Client: How does a nanobody grip a surface that mixes acidic side chains, small hydrophobic patches and exposed backbone? My target is HipB, an HTH-type transcriptional regulator and antitoxin from Actinomycetes.

Target sequence: MMHTARLRSPADIGTVLYEARVARGMSQVELAAQTDLPQSTISAVENGMSTIHLRRLLELARATGLTITASWEDDESADGEESADNAESAGATNQRGGDDATRG

Starting nanobody, numbered sequentially along the chain: DVQLVESGGGLVQPGGSLRLSCAASGDTSNIYSMGWYRQAPGKQRELVATIYDRGLEIYADSVKGRFTISRDNAKNTVYLQMNSLRPEDTAVYYCNARVQVRRGNFRQYWGQGTLVTVSS

Structure prediction before any mutation:
């Protein structure tokens, strides 16, 4: 299932990146391993870390009426998401209590 | 804890409009996002739209341009304006809130659901 969001700030970009990562069921550690970036870098980007170049790009887009949009797939689509975790034993796993693996 | 109460569902013709409301009560001070999911018979629950406390809006591609999410922070209420409704939009619509319990950690709350039927 496809999702879309309009990106107006570095914070928007970070939030959408977080949502895209969680939609694929990935932790920051897993994404760090896949991209060869430090986990701390991923965390900072997801929290809206910016550079002067990115800020200038966003300012220029705003001034010109250029719209920047993100799109991504969600693993929760009816085709790909039938999770046994909806039937979890309360005492057997702590999937939602991981260090930094929550959806938030 | 947070309680969510939806309203505004009903029966409507194709091409029509409905506006859903979801009022949050209880410990609402740490609400990070509120949104709408829907579940049609025989399908998994899917995201429709989410709005964040900073104003970012996320939409399912299938509803982009037809549905608009908005939030009244003074009332802790989120709205879903649904225009140009199609039979495919028939589902139970659930309000969802994510409440921050610590940095990077959220707890989700769900409403009871409100039925939207789009039929001739």
């Amino acid at each position: 299932m496809m999702h879309t969001a309009r990106l107006r700030s570095p914070a928007d970009i970070g939030t959408v990146l977080y949502e895209a990562r969680v939609a694929r069921g990935m932790s920051q550690v897993e994404l760090a391993a896949q991209t060869d970036l430090p986990q701390s870098t991923i965390s900072a980007v997801e929290n809206g870390m910016s550079t002067i170049h990115l800020r200038r790009l966003l300012e220029l887009a705003r001034a010109t009426g250029l719209t920047i949009t993100a799109s991504w797939e969600d693993d929760e689509s009816a085709d790909g998401e039938e999770s046994a975790d909806n039937a979890e034993s309360a005492g057997a796993t702590n999937q939602r209590g991981g260090d930094d693996a929550t959806r938030g | 804890d947070v309680q969510l109460v939806e309203s505004g569902g009903g029966l409507v013709q194709p091409g029509g409009s409905l506006r859903l409301s979801c009022a949050a009560s209880g410990d609402t001070s740490n609400i990070y996002s509120m949104g709408w999911y829907r579940q049609a018979p025989g399908k998994q629950r899917e995201l429709v739209a989410t709005i964040y406390d900073r104003g970012l809006e996320i939409y399912a591609d299938s509803v982009k341009g037809r549905f608009t999410i908005s939030r009244d922070n003074a009332k802790n209420t989120v709205y879903l304006q649904m225009n140009s409704l199609r039979p495919e939009d028939t589902a139970v619509y659930y309000c969802n809130a994510r409440v921050q319990v610590r940095r990077g950690n959220f707890r989700q709350y769900w409403g009871q659901g409100t039925l939207v039927t789009v039929s001739s």

Consultant: It has to cover those patches while giving buried polar groups a partner. Initially, CDR2 meets the target helix carrying T15 and E19, and binder Y59 and D61 pair backbones with the target's N-terminal strand. All structures and outcomes here are model predictions, and experiments could disagree.

Client: The first step is E57→T, I58→V and N105→F. Binder E57 grazes target T4, A5 and R6, I58 rests on target W72, and N105 brushes target D99. What happens to affinity?

Consultant: It is predicted to fall. No reliable pose emerges, so no single edit can be blamed, and the starting design remains the baseline.

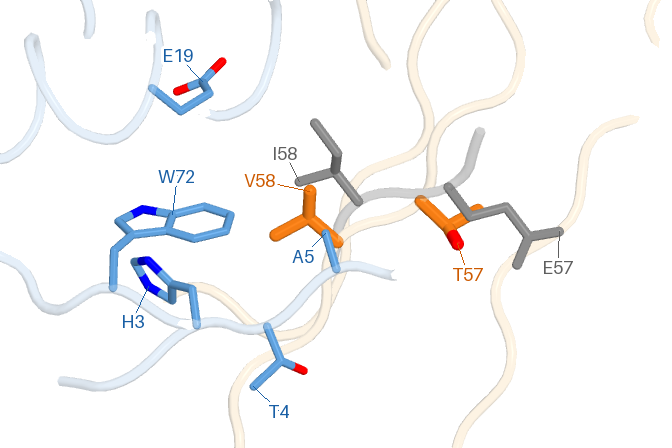
I58→V and E57→T near target H3, T4, A5 and W72, with old side chains gray, new ones orange and target residues blue. Dashes in these pictures mark polar contacts in a single prediction; the discussion ignores those that don't recur across predictions.

Client: In CDR2, R54 lies against target A11 and hydrogen-bonds to T15. State how R54→H alters the interaction.

Consultant: The modelled interaction is greatly enhanced, making this the baseline. The pose shifts, and histidine keeps both contacts while also packing against target T15. A compact polar ring probably fits this helix face better than a long, flexible arginine.

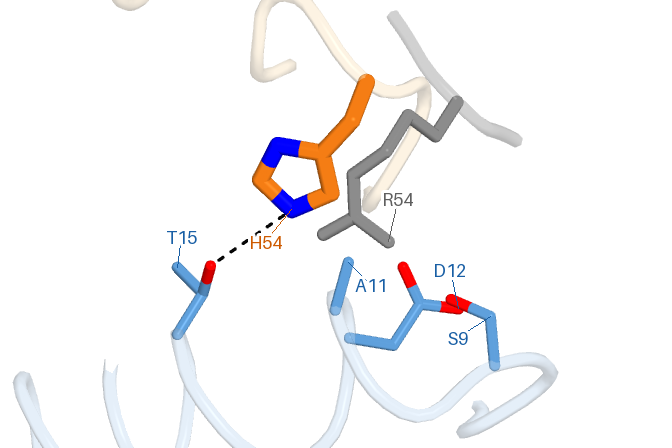
R54→H beside target A11, D12 and T15.

Client: Binder I58 contacts target W72, and Q108 in CDR3 contacts target D100. Is I58→P with Q108→N expected to enhance or reduce affinity?

Consultant: It is expected to reduce it sharply, with no dependable pose. Proline lacks a backbone NH and may distort CDR2 just before the strand pairing, though the edits aren't separated.

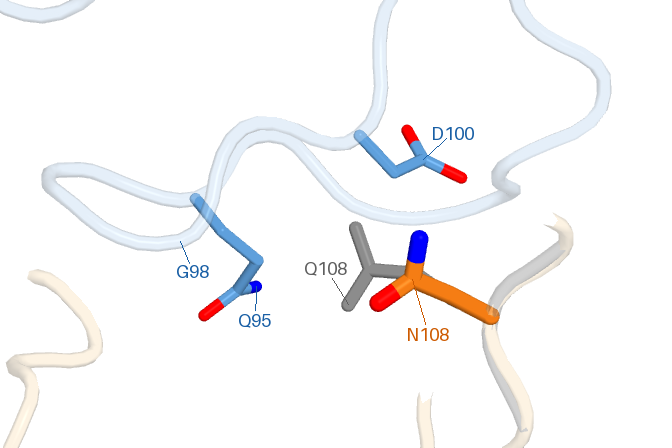
Q108→N near target Q95, G98 and D100, with the variant laid onto the earlier pose.

Client: What do H54→N and E57→I do? Binder H54 sits on target A11 and T15, while E57 skims the target's strand.

Consultant: Predicted affinity drops steeply, and the pose becomes uncertain. Asparagine can hydrogen-bond but lacks the ring's packing surface. That could matter, as could losing the glutamate.

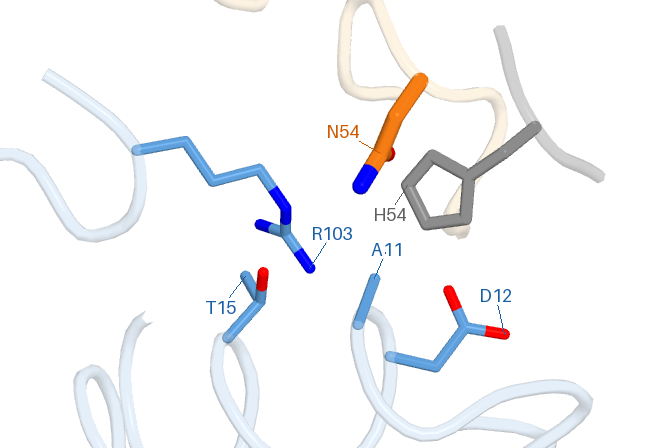
H54→N near target A11, D12 and T15.

Client: Take Y52→T, E57→L and I58→T. Binder Y52 covers target T15 and hydrogen-bonds to E19, E57 skims the strand, and I58 meets target W72. How does the interaction change?

Consultant: It is greatly diminished in the model, with no trustworthy pose. Threonine is probably too short to replace tyrosine's reach, and makes position 58 more polar. Every variant replacing E57 has lost its pose, but always with other edits present.

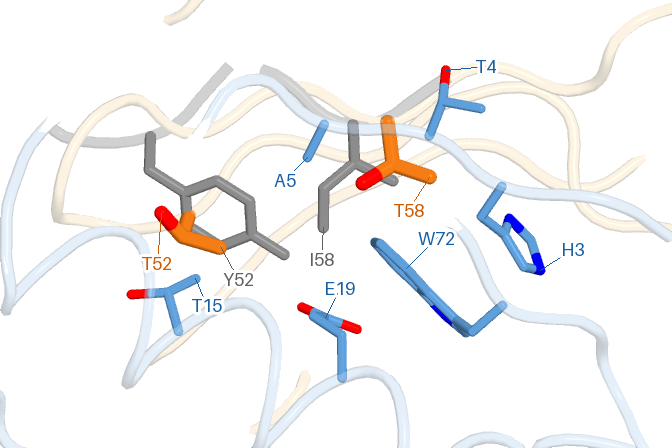
I58→T and Y52→T near target T15, E19 and W72.

Client: Is Q108→H, at the binder residue touching target D100, expected to help or hurt?

Consultant: Neither, so the baseline stays. In a shifted pose, histidine only brushes target T102. This stretch of the target's polar tail seems to offer little grip.

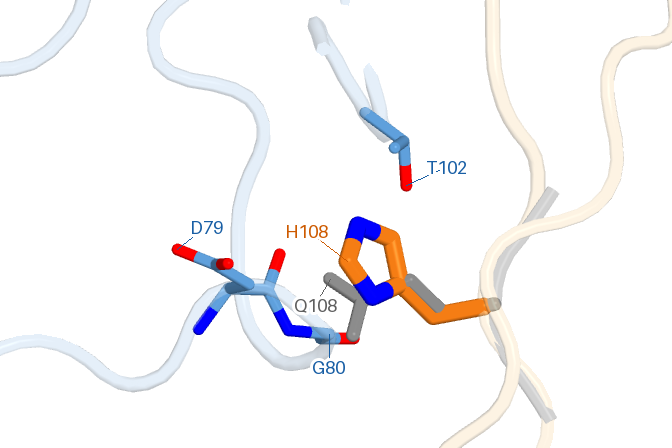
Q108→H near target D79, G80 and T102, with the old binder laid onto the new pose.

Client: In CDR3, Q100 and R102 have no stable contacts, and G104 grazes target T102. What do Q100→A, R102→H and G104→H do to affinity?

Consultant: They are predicted to raise it, and all three enter the baseline. Binder A100 and H102 still make no lasting contact, but the pose moves and H104 lightly touches target Y18 and N47. Reaching the folded helices may help, though the credit belongs to the group.

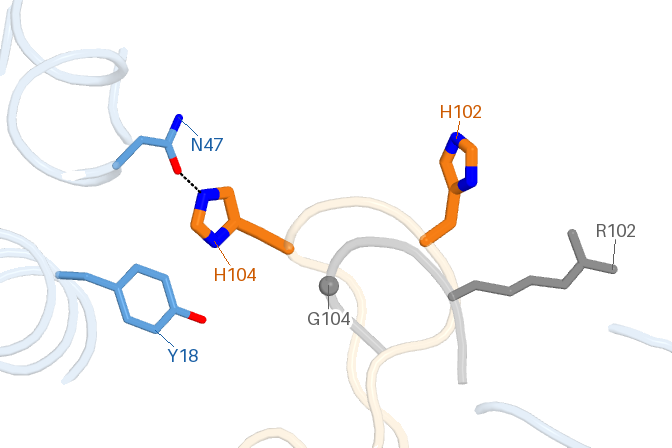
G104→H and R102→H with target Y18 and N47.

Client: Binder H54 holds target A11 and T15, and G55 makes a backbone hydrogen bond to target R8. State the effect of H54→R with G55→Y.

Consultant: The predicted interaction is much diminished. Arginine keeps its hydrogen bond but loses the packing on target T15, and tyrosine merely grazes target R8, without the backbone bond. The reversal undoes an earlier gain, and glycine may also allow a backbone shape that tyrosine resists.

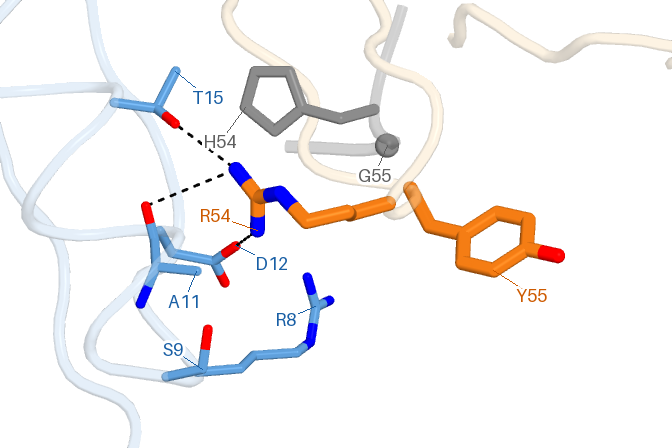
H54→R and G55→Y near target R8, A11 and T15.

Client: Is I58→V with N105→V expected to be enhancing or reducing? Binder I58 rests on target W72, and N105 has no steady partner.

Consultant: Enhancing, and both are carried forward. Binder V58 still contacts target W72, while V105 brushes target R103. The smaller side chain may let the binder settle differently, but the contacts don't explain the gain. Valine at 58 was also in the first step, so its context matters.

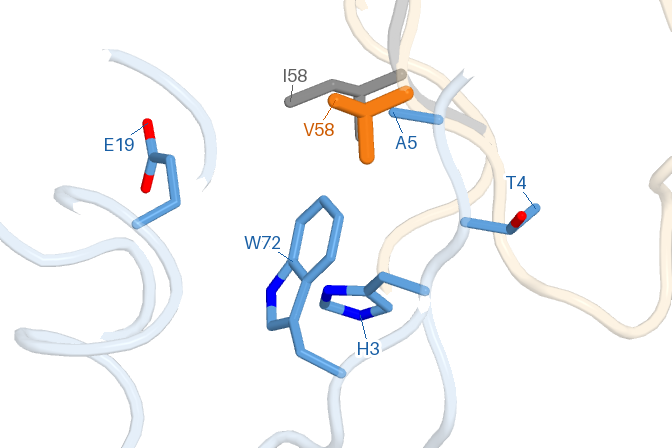
I58→V near target H3, A5 and W72.

Client: Binder V58 sits on target W72, and H104 now packs against target Y18. What do V58→I and H104→G do?

Consultant: They lower predicted affinity. Isoleucine keeps the W72 contact, but glycine only skims the target's tail, and binder F106 loses its own contact with target Y18. A new salt bridge from binder R107 to target E88 doesn't compensate. This suggests that ring packing on Y18 is valuable, although position 58 changes too.

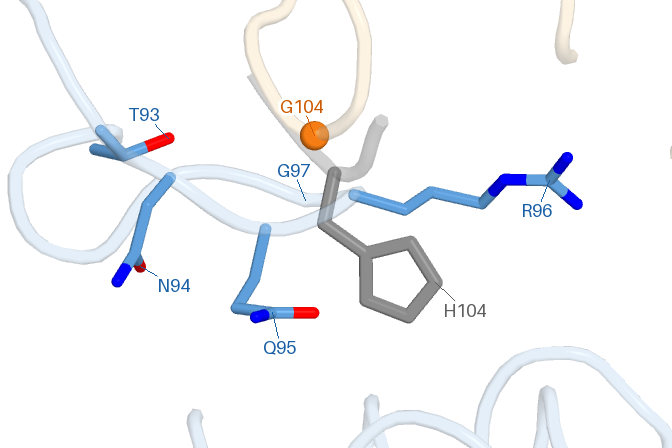
H104→G near target N94, Q95 and R96, with the old binder laid onto the new pose.

Client: Binder Y52 packs on target T15 and E19, hydrogen-bonding to the latter, and R107 has no regular contact. How do Y52→K and R107→P alter the interaction?

Consultant: They greatly weaken it in the model. Lysine still touches target T15 and forms a salt bridge with E19, but binder R98 loses its bridge to that glutamate. One ion pair replaces another while the ring disappears, probably a poor trade. Proline makes no steady contact and may constrain CDR3.

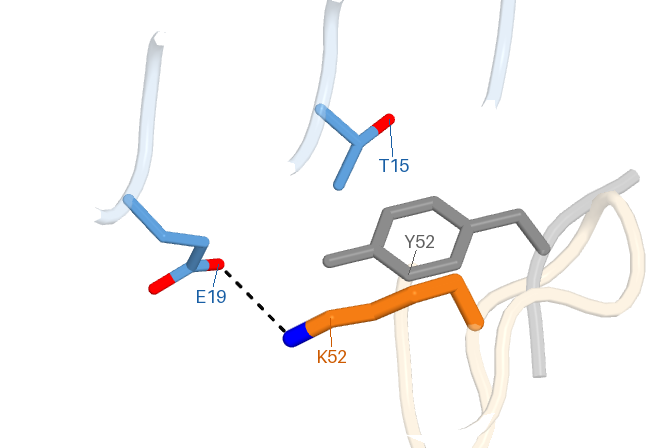
Y52→K beside target T15 and E19.

Client: Binder L56 lies across target D12, T15 and V16, while R107 remains free. Should L56→I with R107→F enhance or reduce affinity?

Consultant: A large reduction is expected. Isoleucine keeps target D12 and T15 but exchanges V16 for A5. Binder F107 reaches target A87 and S89, and binder Y109 reaches target A92, yet these tail contacts don't rescue it. Losing V16 may contribute.

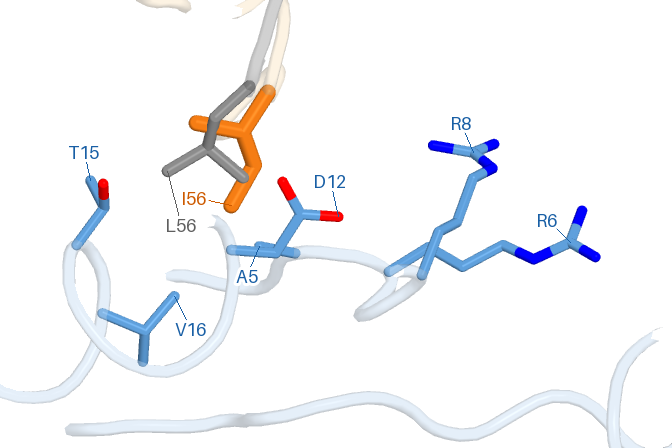
L56→I near target A5, D12, T15 and V16.

Client: What about Y32→L and Y109→K? In CDR1, Y32 grazes target T15 and Y18, and binder Y109 has no consistent partner.

Consultant: Predicted affinity falls. Leucine meets target A101 instead, lysine finds no stable contact, and binder F106 comes off target Y18. Either tyrosine might help position CDR3.

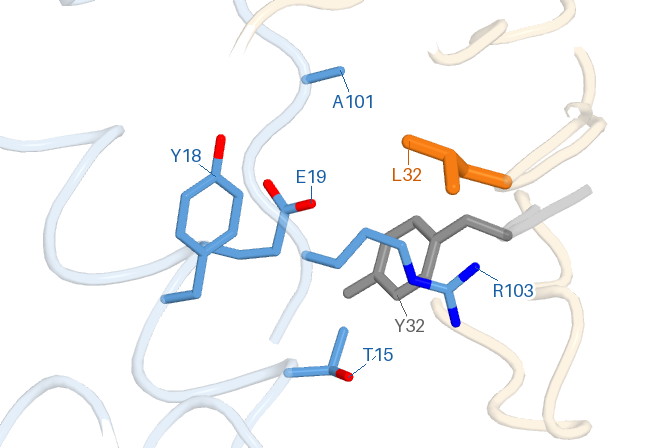
Y32→L with target T15, Y18 and A101.

Client: Binder S33 has no steady contact, and Q108 brushes target G98, D100 and T102. State what S33→N with Q108→K does to the interaction.

Consultant: The computed interaction is enhanced, and both join the baseline. Asparagine still has no regular partner, and lysine only grazes target A87 and N94 in a shifted pose. The contacts offer no clear explanation.

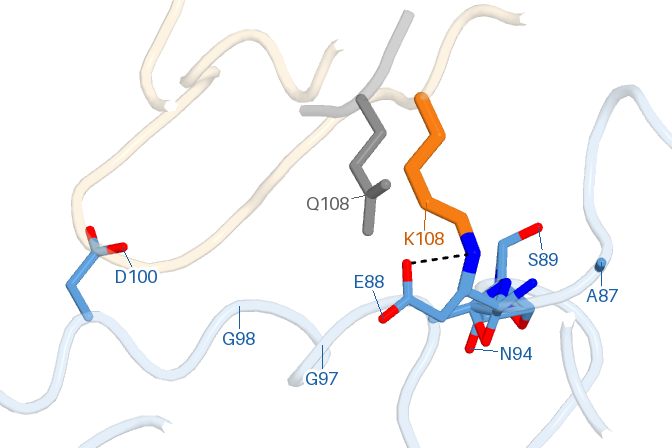
Q108→K near target A87, E88 and N94.

Client: Is L56→I with R103→F expected to help or hurt? Binder L56 covers target D12, T15 and V16, and binder R103 hydrogen-bonds to target N47.

Consultant: It is expected to hurt. Isoleucine again trades target V16 for A5, and phenylalanine packs on target N47 but cannot replace the hydrogen bond. Those losses seem to outweigh two gains: a hydrogen bond from binder H54 to target A11's backbone, and a salt bridge from binder K108 to target D85.

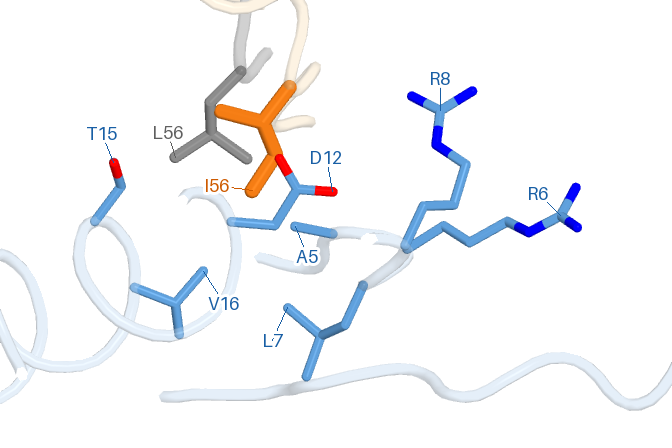
L56→I among target A5, D12, T15 and V16.

Client: Binder Y59 pairs backbones with target T4, and K108 grazes target A87 and N94. What do Y59→F and K108→Q do to affinity?

Consultant: The prediction is about unchanged, so the baseline stands. Phenylalanine keeps the backbone bond, which needs no hydroxyl, and glutamine brushes target G80. Lysine at 108 therefore looks dispensable.

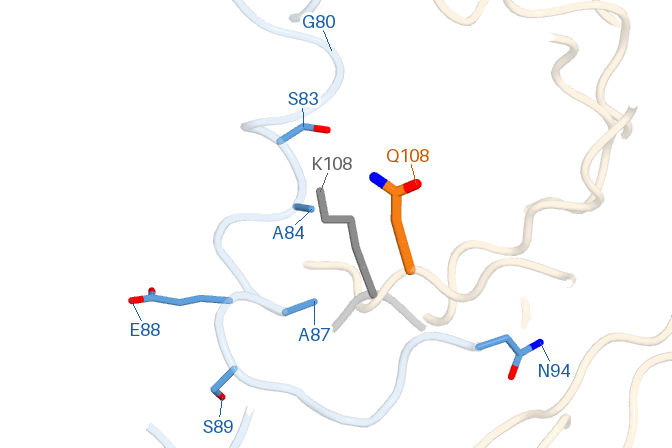
K108→Q near target G80, A87 and N94.

Client: How does L56→V alone alter the interaction, given leucine's contacts with target D12, T15 and V16?

Consultant: The modelled interaction is diminished. Valine retains target D12 and T15 but loses V16, although binder H54 gains a contact with target D12. Both valine and isoleucine branch next to the backbone and miss V16, suggesting that leucine's more distant branch supplies the reach.

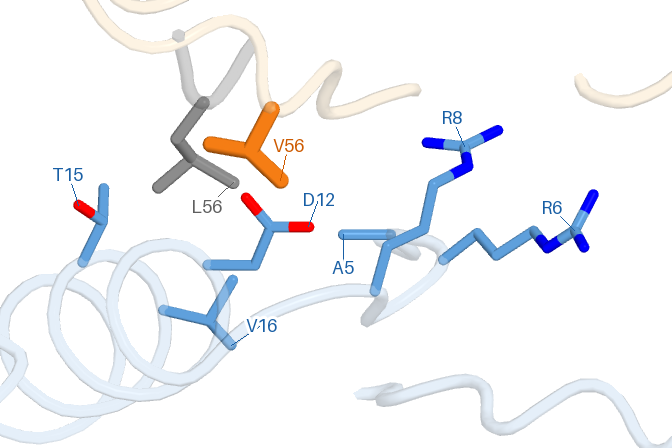
L56→V beside target D12, T15 and V16.

Client: Binder R98 forms a salt bridge with target E19, H104 packs on target Y18, and K108 skims the tail. Are R98→Q, H104→R and K108→N expected to enhance or reduce affinity?

Consultant: They are expected to reduce it. Glutamine loses the bridge, arginine leaves target Y18 to hydrogen-bond with N47, and asparagine grazes target G97. The lost ion pair and ring packing are plausible causes, but neither is isolated.

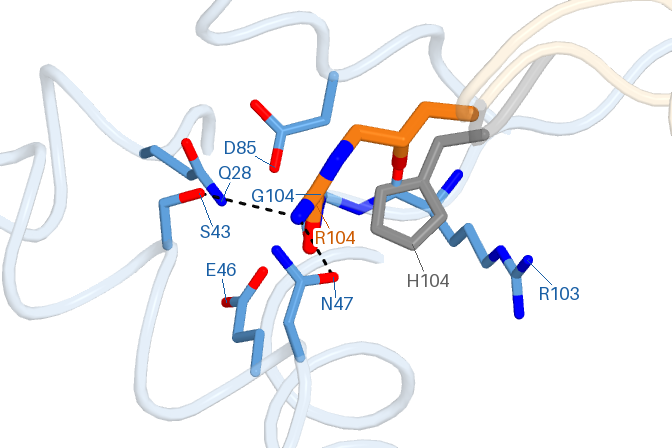
H104→R near target S43, E46 and N47.

Client: Which design comes out best overall?

Consultant: The one carrying S33→N, R54→H, I58→V, Q100→A, R102→H, G104→H, N105→V and Q108→K. Its predicted binding is far better than the starting design's, and its interface is confidently modelled.

Final sequence: DVQLVESGGGLVQPGGSLRLSCAASGDTSNIYNMGWYRQAPGKQRELVATIYDHGLEVYADSVKGRFTISRDNAKNTVYLQMNSLRPEDTAVYYCNARVAVHRHVFRKYWGQGTLVTVSS

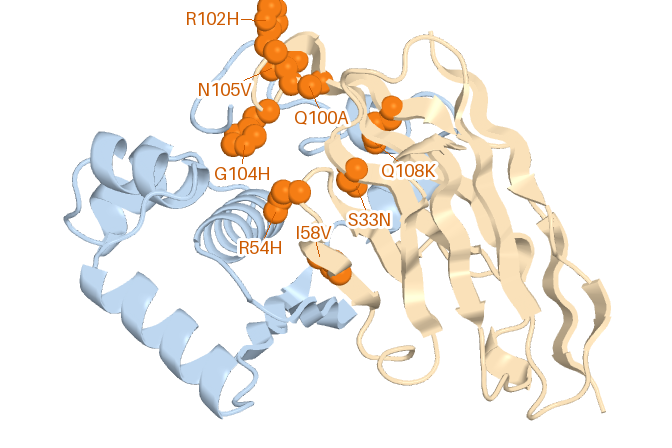
The whole final complex, with the target pale blue, the binder pale orange and side chains that differ from the start as orange spheres.

Client: So what does this target want from a binder?

Consultant: The predictions favor close packing on the helix from target A11 to E19. On the binder, that means histidine at 54 against target A11 and T15, and leucine at 56 reaching target V16, the two preferences shown by single edits. Grouped edits support serving target E19 with both binder Y52 and R98, and keeping glycine at 55 for the backbone bond to target R8.

In CDR3, they favor the rings of H104 and F106 on target Y18, with R103 donating a hydrogen bond to target N47. At the target's strands, they favor a small hydrophobic residue like binder V58 against target H3 and W72, plus backbone pairing through binder 59 and 61. Position 59 accepts either tyrosine or phenylalanine, and 108 is fairly permissive.

Avoid valine or isoleucine at 56 and arginine at 54. Be wary of proline in the binding loops, of replacing binder E57, and of giving up helix contacts for ones on the target's tail.